Scientist: This site on the bacterial Killer protein mixes greasy side chains with charged and polar groups. A binder has to cover the former while offering the latter something in exchange for the water they lose. Our starting point is an 80-residue helical minibinder.

The target sequence is: MIKSFKHKGLRKFFETGSVSGIQPGHKQKLRIRLIALDTATCIEDMNTPGWRLHSLKGDRQGLWAIDVNRNWRIVFEFKDGNAYIVDYEDYH

The starting binder sequence is: MAGLSKRERRRLELRRLERRFVHRVEKGIELVRRRARRNAARGDPEKADKDNAADIESLIEFIGILYDMLVDKKAEILAQ

Here is the predicted structure of the unmutated complex.
Amino acid sequence: MIKSFKHKGLRKFFETGSVSGIQPGHKQKLRIRLIALDTATCIEDMNTPGWRLHSLKGDRQGLWAIDVNRNWRIVFEFKDGNAYIVDYEDYH
Amino acid sequence: MAGLSKRERRRLELRRLERRFVHRVEKGIELVRRRARRNAARGDPEKADKDNAADIESLIEFIGILYDMLVDKKAEILAQ
């Protein structure tokens, strides 16, 4: 279950459907990935083909990432079946 | 030799795979149903219909992803 967001626009999108704080063209991809994250019970549940699930290194160690497209990703902490500090970023 | 046979281990893995698939589908449906109740409570029926249709479309696509993962994981278990 998603317990917290770092990205306020992504939280508003997940909670209300408003696209004002996200790239409107990403809405379908974001909705599907957020449903998958909210329903996940273990990190392997996020290992979907094409999403390129991986852990981050260095000062971001302890975080996971999945792709939204070539330039954008969702970043999150995953612990005991819950997702925290869910973020959405351009990582070009 | 105290462990499960290869066939028995495979059977248990397949059963666990099924239970996890069912669980995630049920949680996805529950999420969409909670949103439908929230959308109805806003008092704007036309917007509620539009939002509900979008949520149903997203649930359909999510279940499609779960189906593909189920097929792939089943094949992996059977190839062991």

Colleague: All structures and binding effects here are computational predictions, with no experimental measurements behind them. Each mutant is built on the best design so far and compared with it, and a mutation is carried forward only if it improves on that design.

Scientist: Does S to D at position 58, in the binder's second helix, improve complementarity with the target?

Colleague: No, predicted binding worsens. S58 rests against target R31, and aspartate keeps that contact while adding a salt bridge. The bridge may not repay the cost of pulling water away from a charged group.

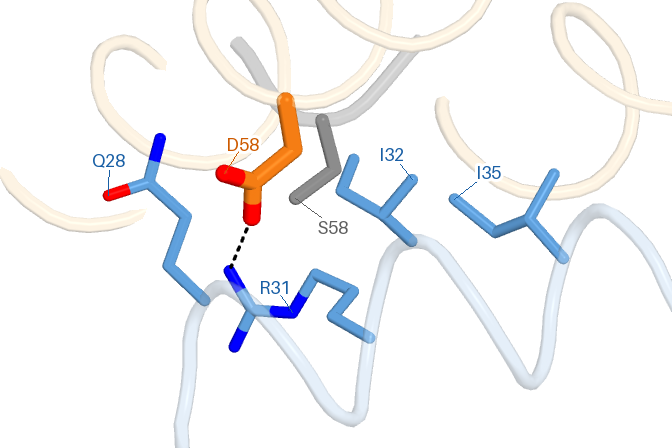
S to D at position 58, with the old side chain gray, the new one orange, and target Q28, R31, I32 and I35 blue. Here and below, any dashes link polar atoms that lie close in one sampled model; the description keeps to bonds found in a majority of the models.

Scientist: How would you rate R to G at position 20, in the first helix?

Colleague: Neutral, most likely, according to the prediction. R20 forms a salt bridge with target D45, while glycine has no lasting contact, so that bridge seems dispensable.

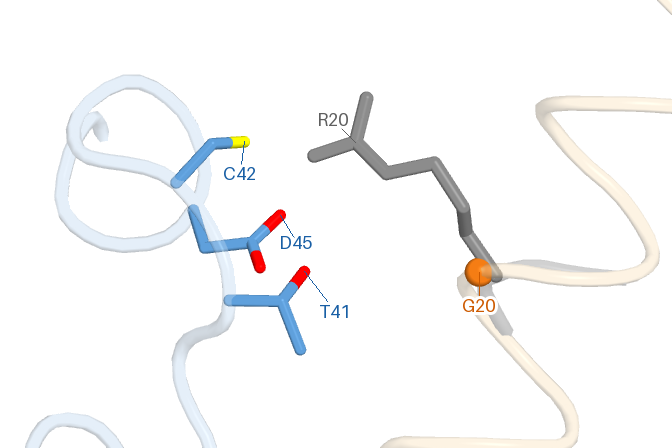
R to G at position 20, beside target T41, C42 and D45.

Scientist: Does the mutant with E to T at position 57 bind less well than the best design so far?

Colleague: No, it is predicted to bind about as well. Either side chain at this second-helix position only grazes target Q28, so little changes at the interface.

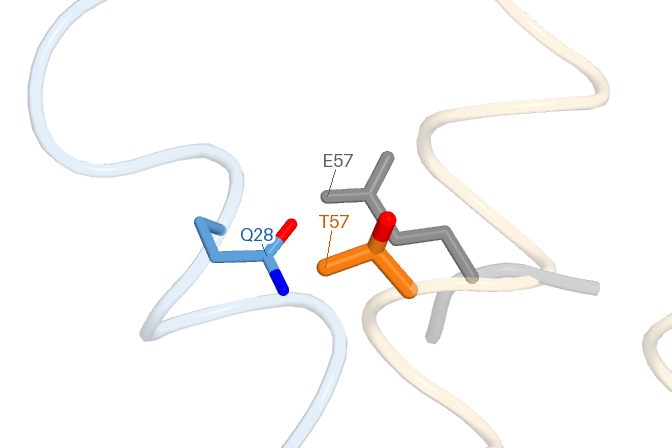
E to T at position 57, near target Q28.

Scientist: Does R to L at position 24, in the first helix, strengthen the binder's hold?

Colleague: No, computed binding gets far weaker. R24 hydrogen-bonds to target T39 and the backbone of A36 and D45, and also lies against D45. A leucine side chain cannot make those bonds, and the mutant has no reliable placement on the target.

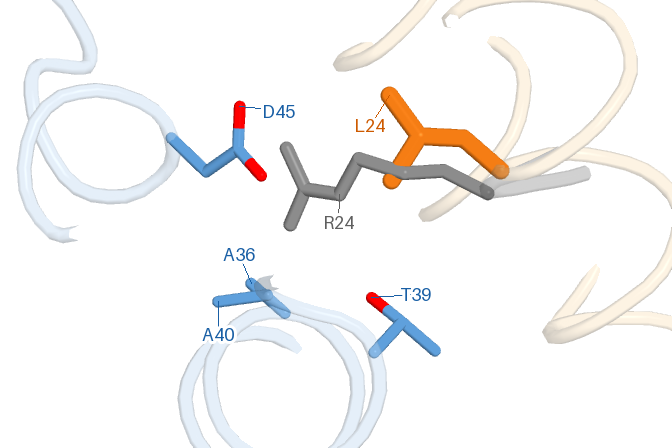
R to L at position 24, overlaid on the earlier design's pose, with target A36, T39, A40 and D45.

Scientist: Does R to N at position 24 make for a better fit?

Colleague: No, predicted binding worsens sharply, and the pose is uncertain. Asparagine can donate hydrogen bonds, but is probably too short to reach arginine's partners, and it lacks the positive charge.

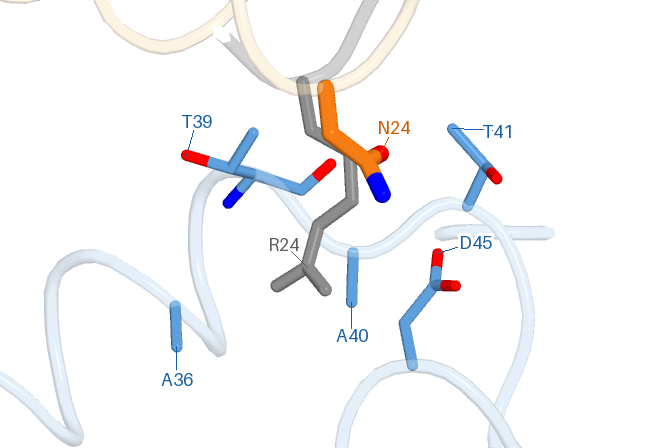
R to N at position 24, with target A36, T39 and D45.

Scientist: What is your rating of L to A at position 31, in the first helix?

Colleague: Most likely harmful to modelled binding. L31 only brushes target I35, and alanine loses even that. Leucine may fill useful space at the interface or support the binder's own fold.

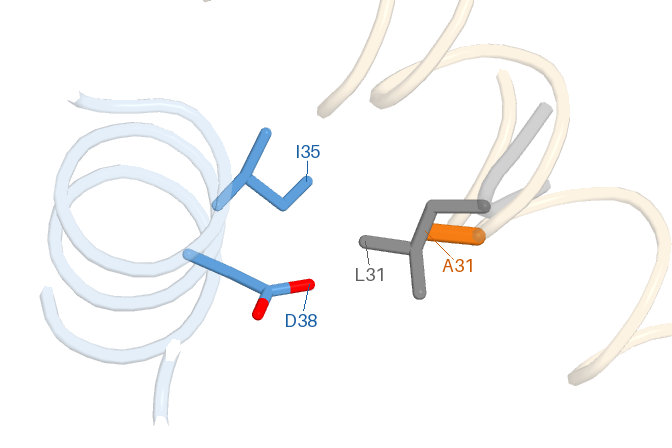
L to A at position 31, near target I35 and D38.

Scientist: With S to E at position 58, does the binder hold on less well?

Colleague: Yes, less well, by the prediction. Glutamate keeps serine's contact with target R31 and adds a salt bridge, while binder F62 and I65 gain contact with target I32. Those gains don't explain the decline. Since both acids do worse, I infer that this spot prefers a small, uncharged residue.

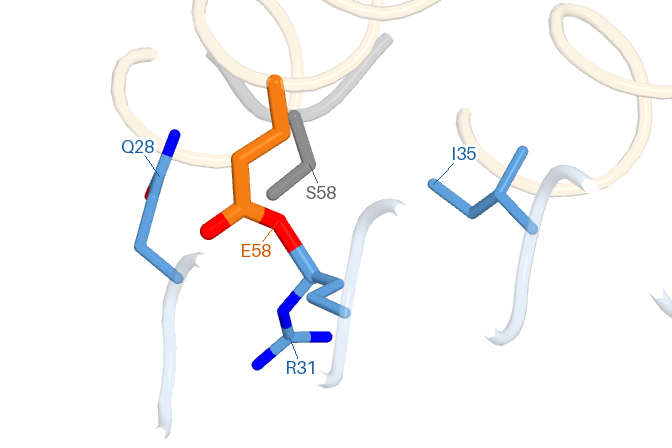
S to E at position 58, with target Q28, R31 and I35.

Scientist: Does I to H at position 65, in the second helix, tighten the grip on the target?

Colleague: No, binding is expected to get much weaker. Both residues sit against target T48, so the contacts alone give no reason. The flat, more polar histidine may be a poor substitute for isoleucine's branched hydrocarbon.

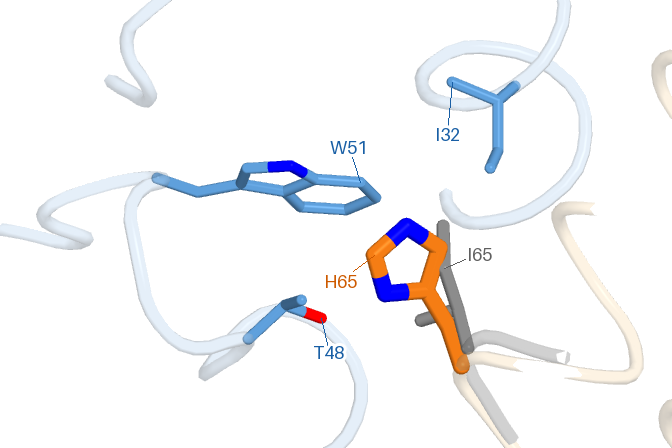
I to H at position 65, with target I32, T48 and W51.

Scientist: Does R to Y at position 24 improve complementarity?

Colleague: No, modelled binding is far worse, with no trustworthy pose. Tyrosine offers length and a hydroxyl, but its rigid ring probably cannot reproduce the way arginine bonds to target A36, T39 and D45 at once.

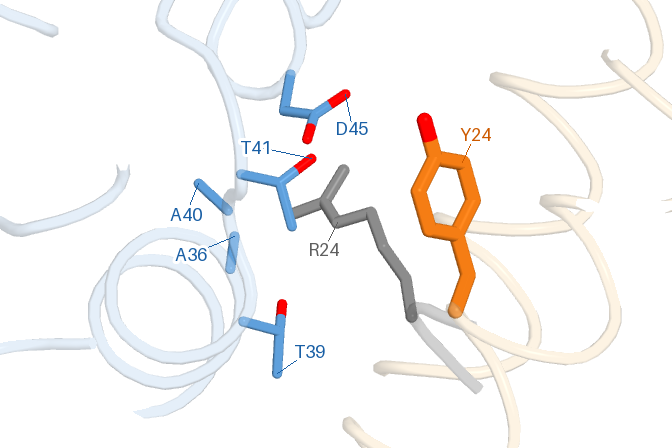
R to Y at position 24, overlaid on the earlier design's pose, with target A36, T39 and D45.

Scientist: How does F to Q at position 62, in the second helix, rate?

Colleague: Very harmful, most likely, going by the prediction. F62 covers target I35, A36 and T39, whereas the mutant cannot be placed with confidence. A polar amide presumably cannot replace a broad ring on this largely nonpolar patch.

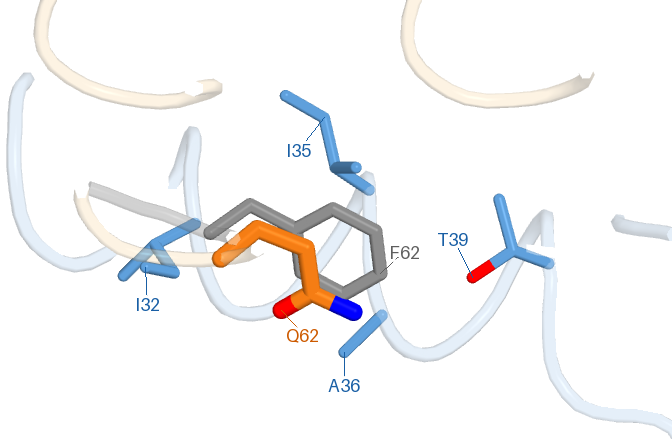
F to Q at position 62, with target I32, I35, A36 and T39.

Scientist: Does the mutant with N to R at position 39, in the first helix, bind less well?

Colleague: No, it is predicted to bind better, and becomes the best design so far. N39 has no stable contact, and arginine just reaches target T16. Elsewhere, binder L31 and R34 engage target D38, by packing and a salt bridge respectively, and binder R35 no longer sits close to the like charge of target R31. The benefit may therefore be largely indirect.

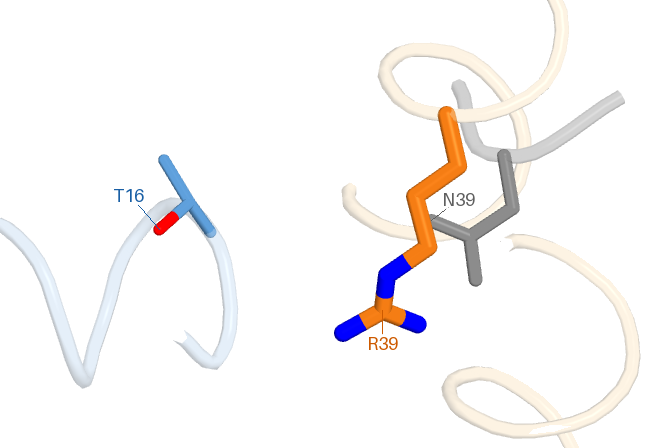
N to R at position 39, near target T16.

Scientist: With binder R39 in place, does R to L at position 24 strengthen the hold?

Colleague: No, predicted binding again gets far weaker, and the pose is unreliable. R39 apparently cannot make up for losing the hydrogen bonds to target A36, T39 and D45.

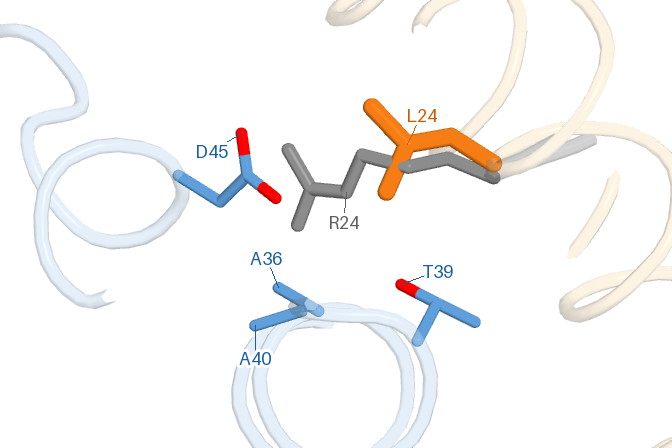
R to L at position 24, overlaid on the earlier design's pose, beside target A36, T39, A40 and D45.

Scientist: Does K to R at position 27, in the first helix, improve the fit?

Colleague: No, computed binding is essentially unchanged. Arginine keeps lysine's contact with target T39 and hydrogen-bonds to the backbone of target D38, while binder R35 settles against target F14. But binder L31 and R34 lose their D38 contacts, which may cancel the gains.

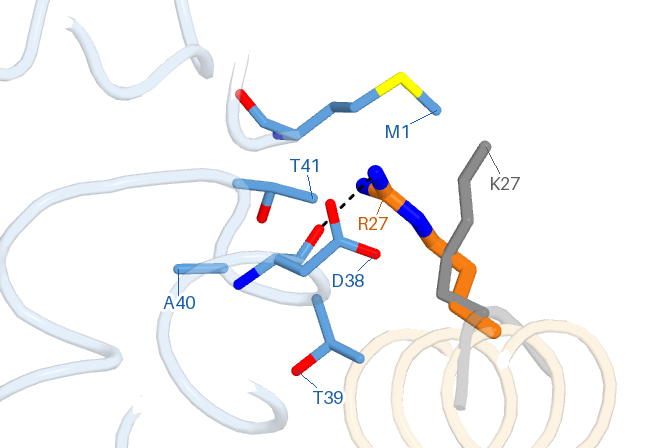
K to R at position 27, with target D38, T39 and their neighbors.

Scientist: How would you judge L to I at position 31?

Colleague: Most likely very harmful to predicted binding. L31 now nestles against target F14, I35 and D38, and isoleucine keeps only D38. Binder R34 loses its salt bridge too, although binder I65 and M69 gain contacts with target W51 and D45 respectively. Taken with the alanine result, this suggests that leucine's shape matters, since isoleucine is equally large but branches nearer the backbone.

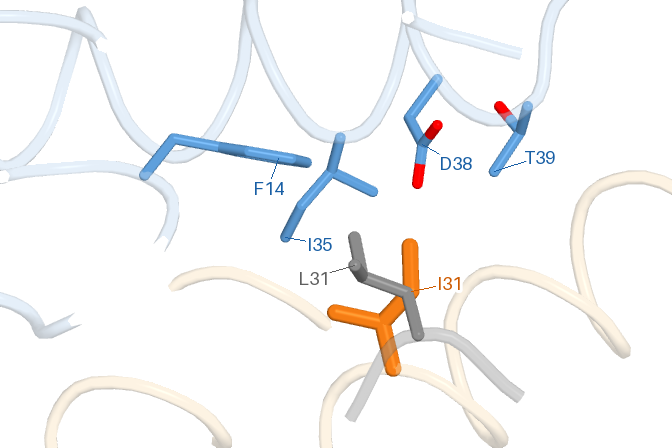
L to I at position 31, with target F14, I35, D38 and T39.

Scientist: Does H to F at position 23, in the first helix, leave the design binding less well?

Colleague: No, about as well in the model. Histidine skims target T41, while phenylalanine presses against it, and binder R35 gains contact with target F14. Binder L31 and R34 let go of target D38, however, so it looks like an even trade.

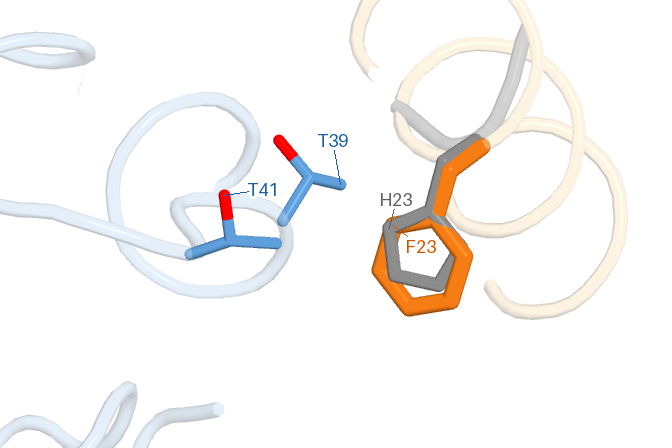
H to F at position 23, near target T39 and T41.

Scientist: Does R to I at position 39 strengthen binding?

Colleague: No, it is predicted to get much weaker, with no dependable pose. Losing arginine's light touch on target T16 hardly explains that. Isoleucine may disturb the surrounding arrangement, or suit this polar edge poorly.

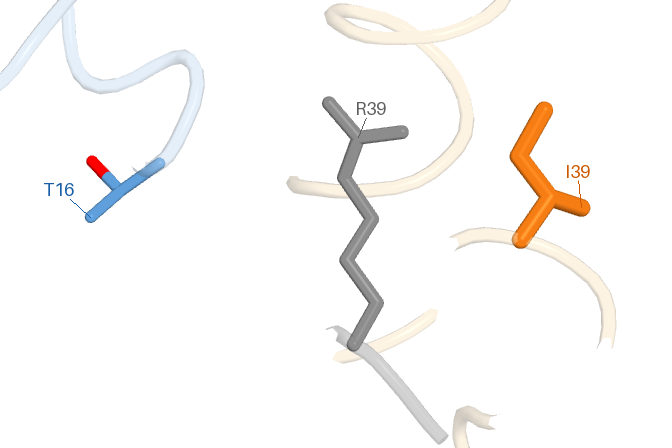
R to I at position 39, overlaid on the earlier design's pose, near target T16.

Scientist: Does R to L at position 35, in the first helix, improve complementarity?

Colleague: Yes, predicted binding improves, and L35 joins R39 in the best design so far. R35 hydrogen-bonds to the backbone of target F14, whereas leucine only grazes F14 and E15, so the contacts don't account for the gain. Removing a positive charge from the neighborhood of target R31 might help.

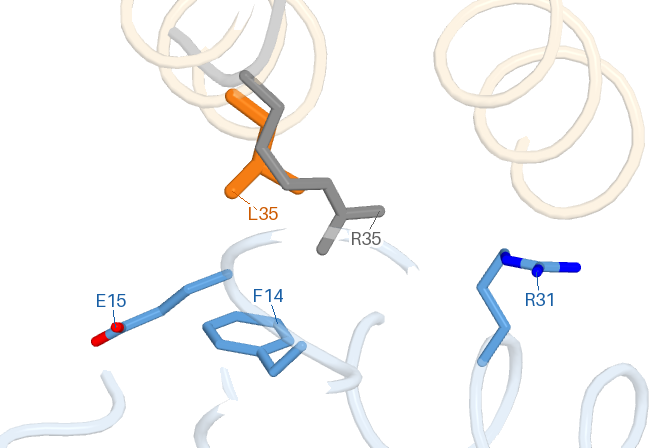
R to L at position 35, with target F14, E15 and R31.

Scientist: How do you rate R to L at position 38, on the same helix?

Colleague: Neutral, most likely, as computed. Arginine makes glancing contact with target E15, and leucine with E15 and T16. Neither seems to contribute much, and R38 stays.

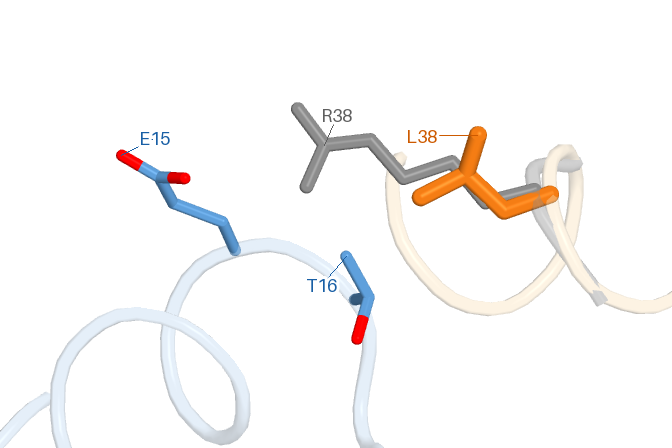
R to L at position 38, with the old binder overlaid on the new pose, near target E15 and T16.

Scientist: Does the mutant with D to A at position 51, in the second helix, bind less well?

Colleague: No, it is expected to bind better, and the mutation is kept. Both residues just skim target T16 and G17, but elsewhere binder R34 meets target M1, binder L35 settles onto target F14, and binder R39 hydrogen-bonds to F14's backbone. A small, uncharged, helix-favoring residue may let this region sit closer.

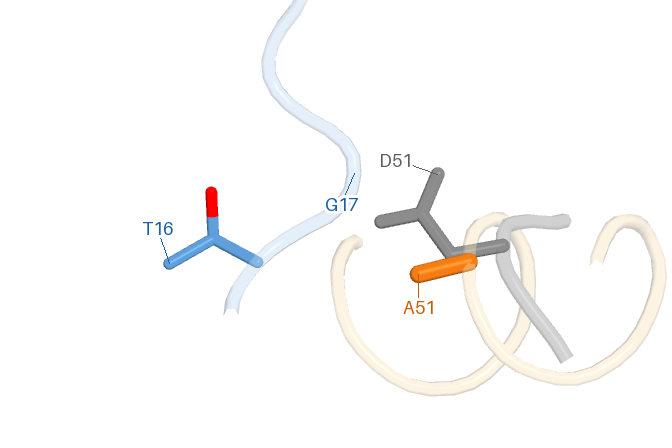
D to A at position 51, near target T16 and G17.

Scientist: Which design is best overall?

Colleague: The one combining N to R at position 39, R to L at position 35 and D to A at position 51. It is predicted to bind far better than the start, with a confidently modelled interface.

Its sequence is: MAGLSKRERRRLELRRLERRFVHRVEKGIELVRRLARRRAARGDPEKADKANAADIESLIEFIGILYDMLVDKKAEILAQ

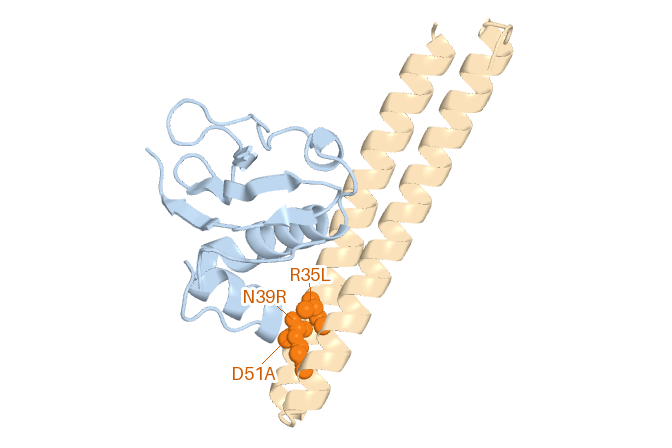
The whole final complex, with the target pale blue, the binder pale orange, and side chains that differ from the start as orange spheres.

Scientist: So what does this target want from a binder?

Colleague: The predictions favor a hydrogen-bonding anchor beside well-fitted hydrophobic packing. The anchor is binder R24, reaching target T39 and the backbone of A36 and D45, and leucine, asparagine and tyrosine all fall far short there. The packing calls for binder F62 over target I32, I35 and A36, and binder L31 against target F14, I35 and D38. At binder position 65, isoleucine is much preferred to histidine.

Around target F14 to G17, the favored binder residues are arginine at 39 to reach the backbone, leucine at 35 to cover F14, and a small, neutral alanine at 51. Salt bridges also link binder R34, R42 and D55 to target D38, E15 and R31 respectively, though no mutant isolates their worth. Binder positions 20, 23, 27, 38 and 57 tolerate the substitutions tried.

The predictions argue against acids in place of binder S58, polar replacements at 62 or 65, shrinking or rebranching L31, and isoleucine at 39. Nor do they reward every added salt bridge or hydrogen bond, so a new contact should be weighed against what it costs the rest of the interface.